Engineer: The target is precorrin-2 dehydrogenase from Deinococcaceae, possibly a single domain of it: MTLYPVFFDLRGQRAVVVGAGEVALRKTRGLLAADALVTVIAPEVHRDFESLDVNILARGYQQGDLQGARLIFACTSQPDVNDEVAAHARALGVFCNHASSPERGDLRLGAVLIQGPLQVAVNSGAELPHLAQALRDKLSHCLPTDLPIPAWSARREAALTLPEPQRALVLSTLKAEIRKAVGL

The starting design is a 69-residue minibinder: MTREEQRAVVDRLAARMAAEDGLSFDPAEIEERGDVFIAYLWRAGEPEPLRLIFDWSPDGNHFKLRLER

The predicted pose of the binder on its target:
Amino acid sequence: MTLYPVFFDLRGQRAVVVGAGEVALRKTRGLLAADALVTVIAPEVHRDFESLDVNILARGYQQGDLQGARLIFACTSQPDVNDEVAAHARALGVFCNHASSPERGDLRLGAVLIQGPLQVAVNSGAELPHLAQALRDKLSHCLPTDLPIPAWSARREAALTLPEPQRALVLSTLKAEIRKAVGL
Amino acid sequence: MTREEQRAVVDRLAARMAAEDGLSFDPAEIEERGDVFIAYLWRAGEPEPLRLIFDWSPDGNHFKLRLER
Repeated sequence: MTLYPVFFDLRGQRAVVVGAGEVALRKTRGLLAADALVTVIAPEVHRDFESLDVNILARGYQQGDLQGARLIFACTSQPDVNDEVAAHARALGVFCNHASSPERGDLRLGAVLIQGPLQVAVNSGAELPHLAQALRDKLSHCLPTDLPIPAWSARREAALTLPEPQRALVLSTLKAEIRKAVGL
Repeated sequence: MTREEQRAVVDRLAARMAAEDGLSFDPAEIEERGDVFIAYLWRAGEPEPLRLIFDWSPDGNHFKLRLER
């Protein structure tokens, strides 16, 4: 199976999490870190949701609950409910992560490494989360930790306002500096 | 959802959270202040309760949950 790797910009976008246990809590924290607007739907809610900026529907999932969502997470302890959520999401044309049976959804999350503004997501391509996690951990030891990413970003942004040939010269110099800094 | 239904949700969730942490909860103490419901969770030997705050949407269908000391 070949997946198409993407990073979503979820700022201000609605995400729906069906379930409110440990799995749902982890997904919700990730969505909030991406500045999504999160609605959680479950009859019972893990206590640690008390510290999270989420909207809670304290009842079972209902078919109309997914309207307006950009991403959906089926994270209940009941596989039949998760299957219903995934099927309804597909009918709406909205990507759904199925936490217990990934093949029944159409969205996969990777093992994530975050170092300041840098993000790396690893997917094994084989439903081997322990391999993806091990590779994520190995990369964390291999990557430089002191990259001046904000400064490089600002230099690129400024260079894009320059006329040619100055723009091309500044960008090629920055490219070479970046490659040297990461050991290339 | 009616205020009675909202109070029932607050009662159920607060009771479960109290039980999970070995805290005491009395549904008669639930305080309603407009769209805000407050449940008080008591630990034996402590002079102040935890306040579990349910900040309901105006239509009463969802809430945000906060904990205050």

What is the site like?

Analyst: It takes in the target's strand residues N55, I56, L57 and A58, helical residues R47 and E50, and loop residues P43 to V45 and L52 to V54. Nothing here comes from measurement; every structure and effect is predicted. The starting design, our first baseline, has no reliable placement on the target.

Engineer: Would you keep or drop the binder mutant with L13V, M17L, D21H and F63K?

Analyst: Drop it; predicted binding suffers. Three changes sit in the binder's first helix and F63K in its fourth strand. Neither design docks convincingly, so contacts cannot explain the loss.

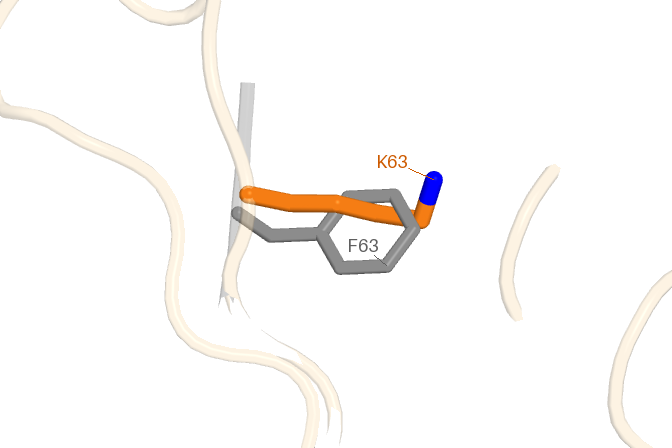
F63K, with the old binder laid onto the new pose, the old side chain gray and the new one orange; target residues, blue in close-ups, are too distant to appear. Only one of the repeated predictions is pictured each time, with dashes for its possible hydrogen bonds; a bond that most other predictions lack is treated as absent in the text.

Engineer: What is the net effect of F63L?

Analyst: A predicted net loss in binding. Leucine replaces an aromatic ring on the fourth strand, but the binder's placement stays uncertain, and so does the cause.

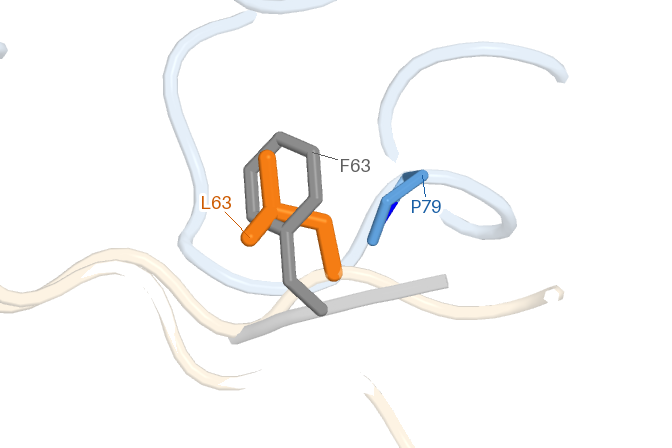
F63L, with the old binder laid onto the new pose and target P79 drawn.

Engineer: Is F63W likely to reinforce the interaction?

Analyst: No, it is predicted to undermine it. A larger ring also fails to settle the binder, leaving no dependable contacts to interpret. Binder F63 stays.

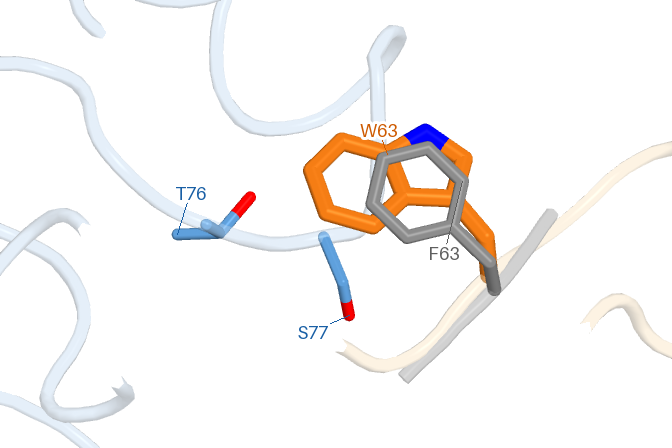
F63W, with the old binder laid onto the new pose and target T76 and S77 drawn.

Engineer: How does N61D alter the interaction?

Analyst: The computed interaction is enhanced, and this becomes the baseline. The binder now has a defined position, with its loop residue D61 grazing target I56, L57 and R59. The new negative charge may suit that arginine, though such faint contacts explain little.

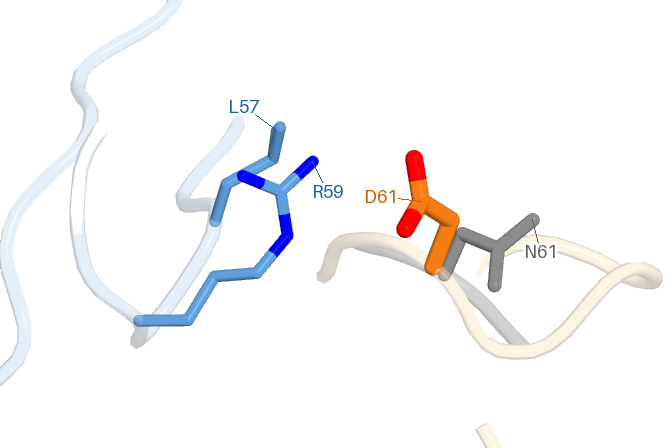
N61D beside target L57 and R59.

Engineer: Is binding better after M17F, or not?

Analyst: Better, by prediction, so it is carried forward. Both side chains reach from the binder's first helix to rest against target R47. A flat, rigid ring plausibly gives the arginine a broader surface than flexible methionine does.

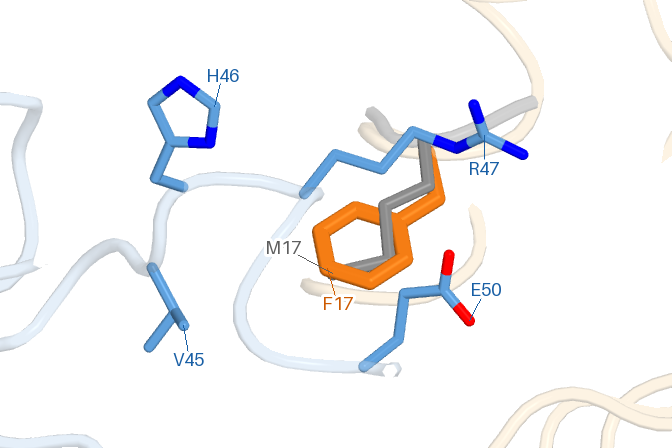
M17F with target V45, H46, R47 and E50.

Engineer: Would you keep F63Y or drop it?

Analyst: Either way; predicted binding hardly shifts, so the baseline stands. Both rings lie against target I56 and A58, and the backbone hydrogen bond pairing this strand with I56 persists. Elsewhere, binder R12 loses its hydrogen bonds to the target backbone at P43 and A58 and takes over from binder R16 in leaning on target E44. R16 gains a bond to target V45's backbone, and binder V9 closes on target A58. These shifts may cancel out.

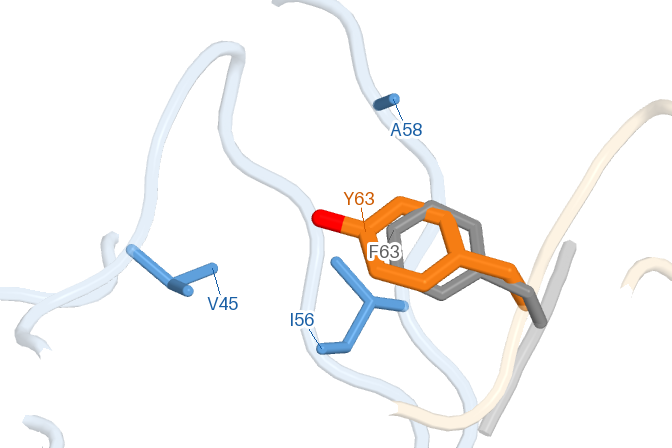
F63Y with target V45, I56 and A58.

Engineer: What is the net effect of V9L, F17Y, H62S and F63Y together?

Analyst: A net loss in modelled binding. On the binder's helix, L9 only brushes target P43 and A58, while Y17 meets target E50 as well as R47. Binder Y63 keeps the strand contacts, and the helix arginines trade hydrogen bonds as before. In the binder's loop, the small S62 retains target L57 but gives up N55. That lost surface may matter, but its effect is not isolated.

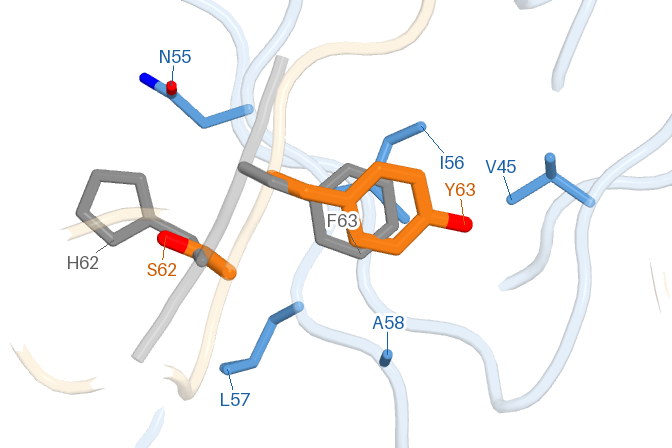
F63Y and H62S with target V45 and N55 to A58.

Engineer: Are R12V, R16H, D61W and L67Y likely to reinforce the interaction?

Analyst: No, they are predicted to undermine it severely, and the binder loses its defined position. In the baseline, binder R12 and R16 form salt bridges with target E44, and R12 also bonds to the target backbone. Valine can do neither, and histidine is shorter and mostly neutral. The bulky replacements for binder D61, near target R59, and binder L67, against target E50, may share the blame.

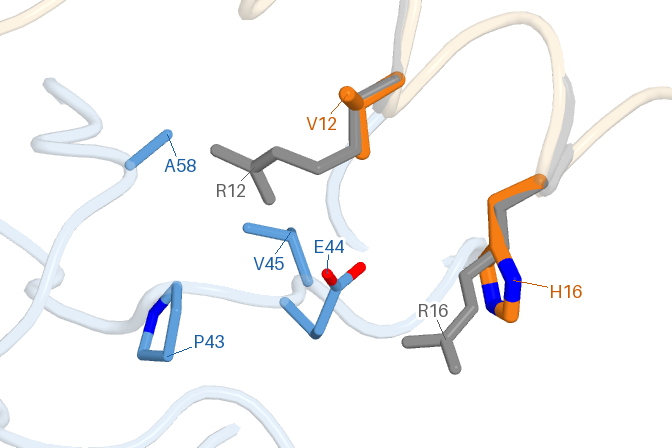
R12V and R16H, with the mutant laid onto the earlier pose beside target P43, E44, V45 and A58.

Engineer: Tell me how L67F alters the interaction.

Analyst: It enhances the predicted interaction, giving a new baseline. Leucine at this fourth-strand position touches target E50. Phenylalanine keeps that contact, reaches target R47 and adds a backbone hydrogen bond to E50. The ring probably covers more of those side chains' carbon stems. Nearby, binder L65 exchanges contact with target I56 for a backbone bond with target S51.

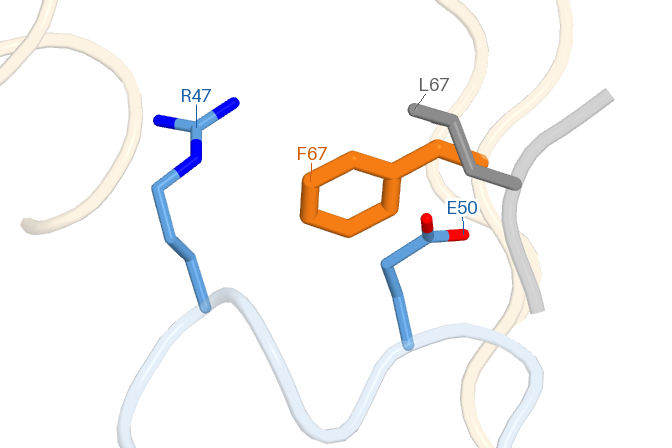
L67F with target R47 and E50.

Engineer: Is binding better after L13F?

Analyst: No, it is predicted to be worse. On the binder's helix, L13 skims target P43, V45 and A58, whereas phenylalanine presses against V45 and A58. But binder F67 loses its R47 contact and backbone bond to E50, and binder L65 shifts from target S51 back to I56. Extra bulk under the helix may disturb how the strand sits.

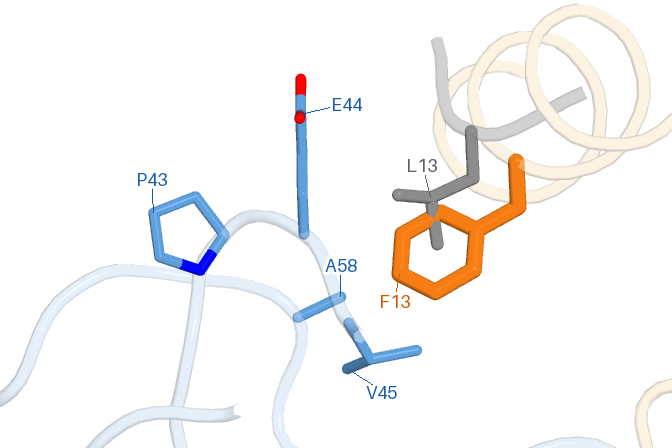
L13F with target P43, E44, V45 and A58.

Engineer: Keep or drop F67Y?

Analyst: Drop it; predicted binding suffers badly. Tyrosine preserves the contacts with target E50, but hydrogen-bonds to target R47 instead of lying against it. This spot may prefer a nonpolar ring, since a hydroxyl is costly to take out of water, though the contacts hardly explain so large a loss.

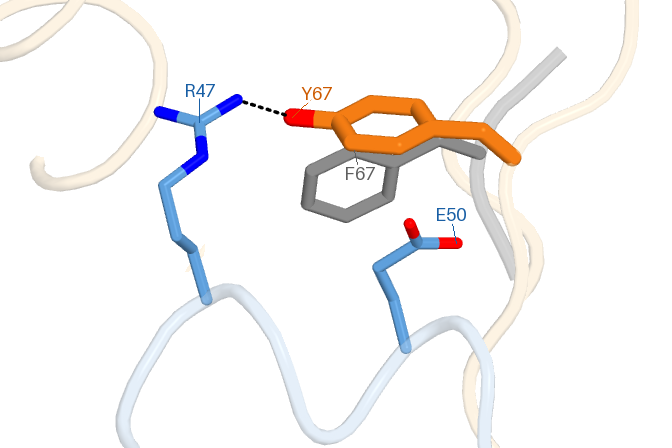
F67Y with target R47 and E50.

Engineer: What is the net effect of F67S?

Analyst: A large predicted loss, with no trustworthy docking left. Small, polar serine cannot replace the ring against target R47 and E50. Taken with leucine and tyrosine, this suggests that binder position 67 needs both size and nonpolar character.

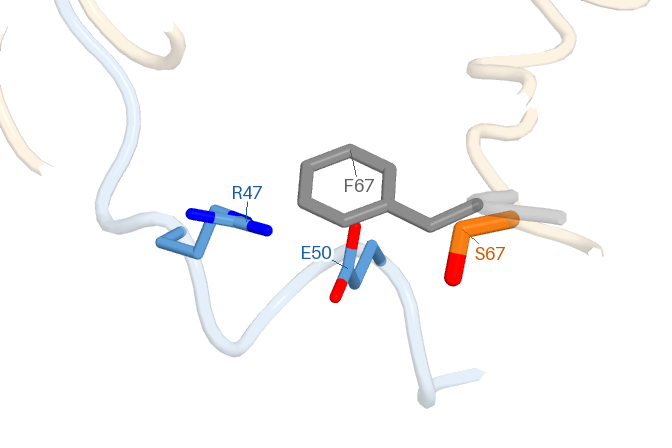
F67S with target R47 and E50.

Engineer: Is a mutant with L13F, R33D, Y40R and L50D likely to reinforce the interaction?

Analyst: Yes, reinforcement is predicted, and all four enter the baseline. Binder F13 sits against target P43, E44, V45 and A58, a patch that leucine only skims. Binder R12 gains packing with target E44 and binder L65 with target I56, while their respective backbone bonds to A58 and S51 go, as does binder F67's contact with target R47.

The other changes, on the binder's first three strands, make no lasting target contact. Since L13F alone hurts this same baseline, they evidently matter, perhaps through the binder's fold or charge, but their individual shares are unknown.

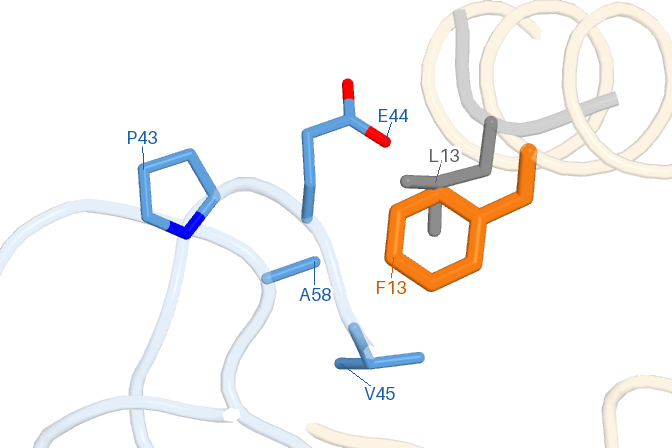
L13F with target P43, E44, V45 and A58.

Engineer: How does I30V alter the interaction?

Analyst: It leaves the computed interaction essentially unaltered, and the baseline stays. This binder loop position has no persistent target contact with or without the extra methyl group. Binder V9 gains packing against target A58, to no clear benefit.

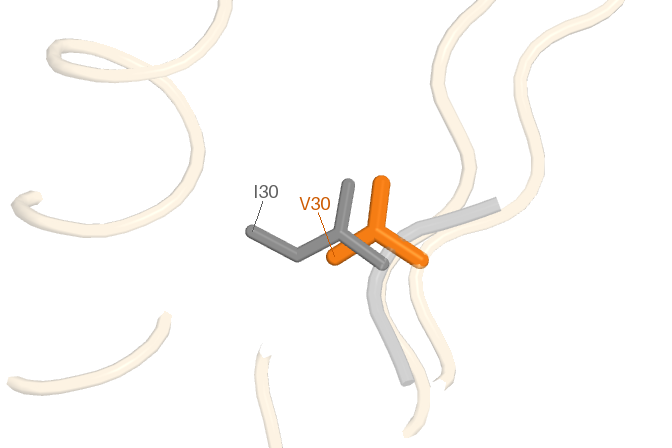
I30V, with no target residue near enough to draw.

Engineer: Is binding better after K64R, or not?

Analyst: Not better; it is predicted to be worse. On the binder's fourth strand, K64 forms a salt bridge with target D53 and lies along N55. Arginine keeps the bridge, contacts target D53 and V54, and hydrogen-bonds to N55 and the D53 backbone. Binder R12 even regains its bond to target A58. These richer contacts do not explain the loss.

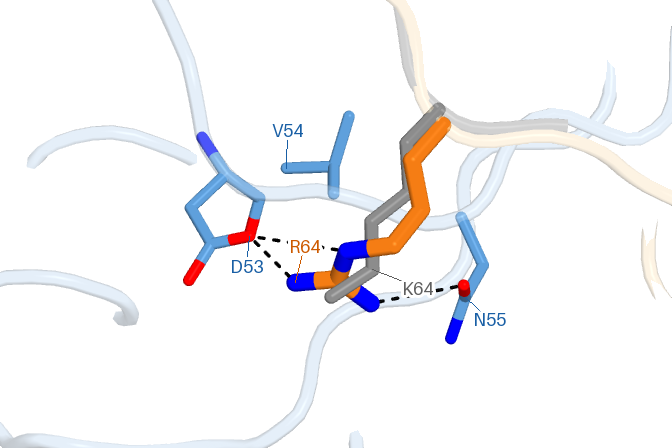
K64R with target D53, V54 and N55.

Engineer: Would you keep the mutant with F13M, R16M, K64Q and L65P?

Analyst: Drop it; expected binding falls sharply, and the binder can no longer be placed reliably. It loses the ring over target V45 and A58 and the charges that binder R16 and K64 offer to target E44 and D53. Proline replaces a leucine touching target E50 and I56 and, lacking a backbone NH, tends to disrupt strands. Any of these could contribute.

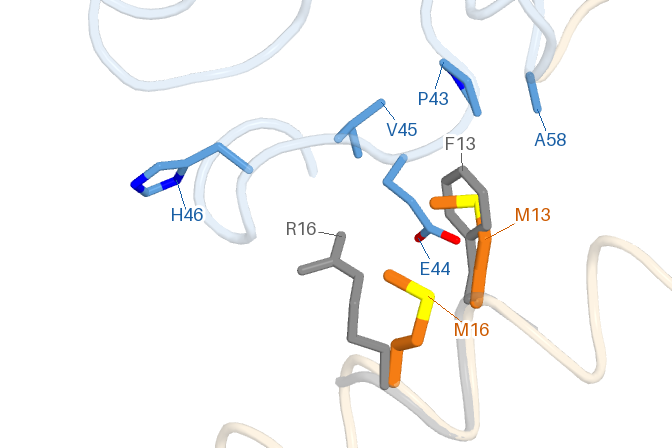
F13M and R16M, with the mutant laid onto the earlier pose beside target P43 to H46 and A58.

Engineer: What is the net effect of D11R, F25Y, I30V and H62W?

Analyst: A net gain in predicted binding, so all four are carried forward. Binder position 11, in the helix, and 25 and 30, in loops, have no sustained target contact. Binder W62 covers target N55 and L57 as histidine does, plausibly with more surface, though it cannot take sole credit. Binder V9 also settles against target A58, binder K64 hydrogen-bonds to target N55, and binder R69 forms a salt bridge with target E50.

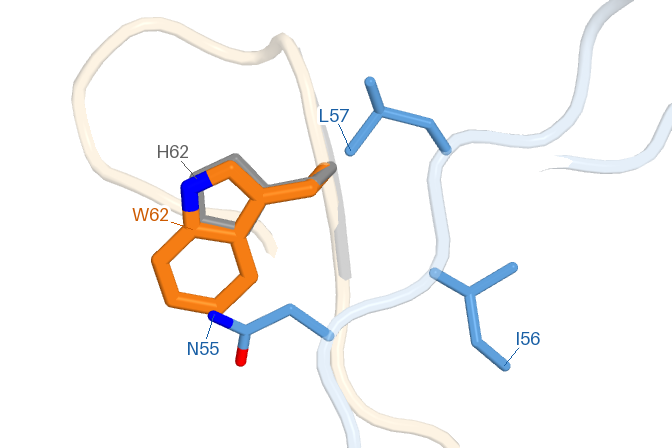
H62W with target N55, I56 and L57.

Engineer: Is E20R likely to reinforce the interaction?

Analyst: No, it is expected to undermine it. E20, on the binder's helix, forms a salt bridge with target R47. Arginine still touches R47 but sets positive against positive, the likely cause. Binder R16's bond to target V45 and binder R69's bridge to target E50 also disappear.

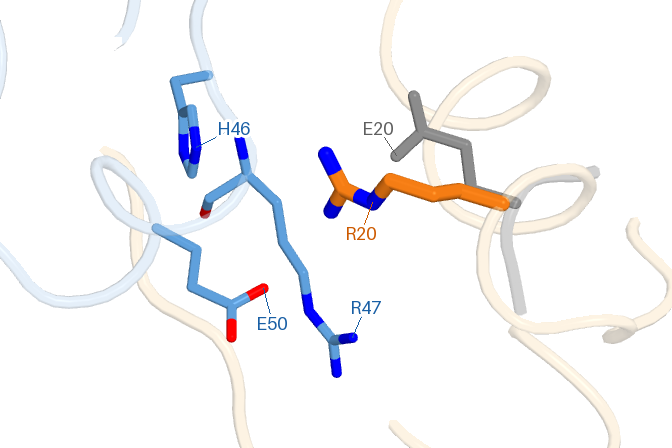
E20R with target H46, R47 and E50.

Engineer: Which design is best overall?

Analyst: The one carrying D11R, L13F, M17F, F25Y, I30V, R33D, Y40R, L50D, N61D, H62W and L67F. Its interface is confidently modelled, and its predicted binding is far better than at the start: MTREEQRAVVRRFAARFAAEDGLSYDPAEVEEDGDVFIARLWRAGEPEPDRLIFDWSPDGDWFKLRFER

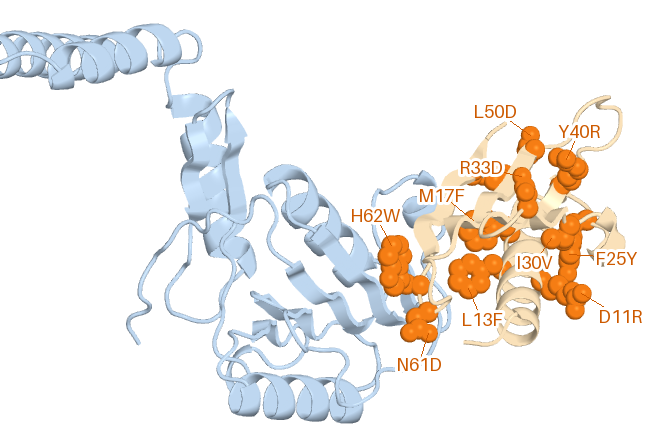
The whole final complex, with the target pale blue, the binder pale orange and side chains that differ from the start as orange spheres.

Engineer: What does this target want from a binder?

Analyst: The predictions favor a strand that pairs with the target's backbone at I56, next to a helix bearing rings and complementary charges. On and beside that strand, they favor phenylalanine at binder 63 over target I56 and A58, leucine at 65 against I56 and E50, and a nonpolar ring at 67 against E50. On the helix, they favor phenylalanine at 17 against target R47. Rings at binder 13, over target V45 and A58, and at 62, over target N55 and L57, have support only in combination with other changes.

For charge, they favor binder arginines 12 and 16 facing target E44, acidic 20 and 21 facing target R47, lysine 64 facing target D53, arginine 69 facing target E50, and aspartate at binder 61. Of these, only 20, 61 and 64 have support from single changes.

They disfavor serine or tyrosine at binder 67, arginine at 20 or 64, and F13 without its accompanying changes. With less certainty, they also disfavor stripping the arginines at 12 and 16 or putting proline in the pairing strand.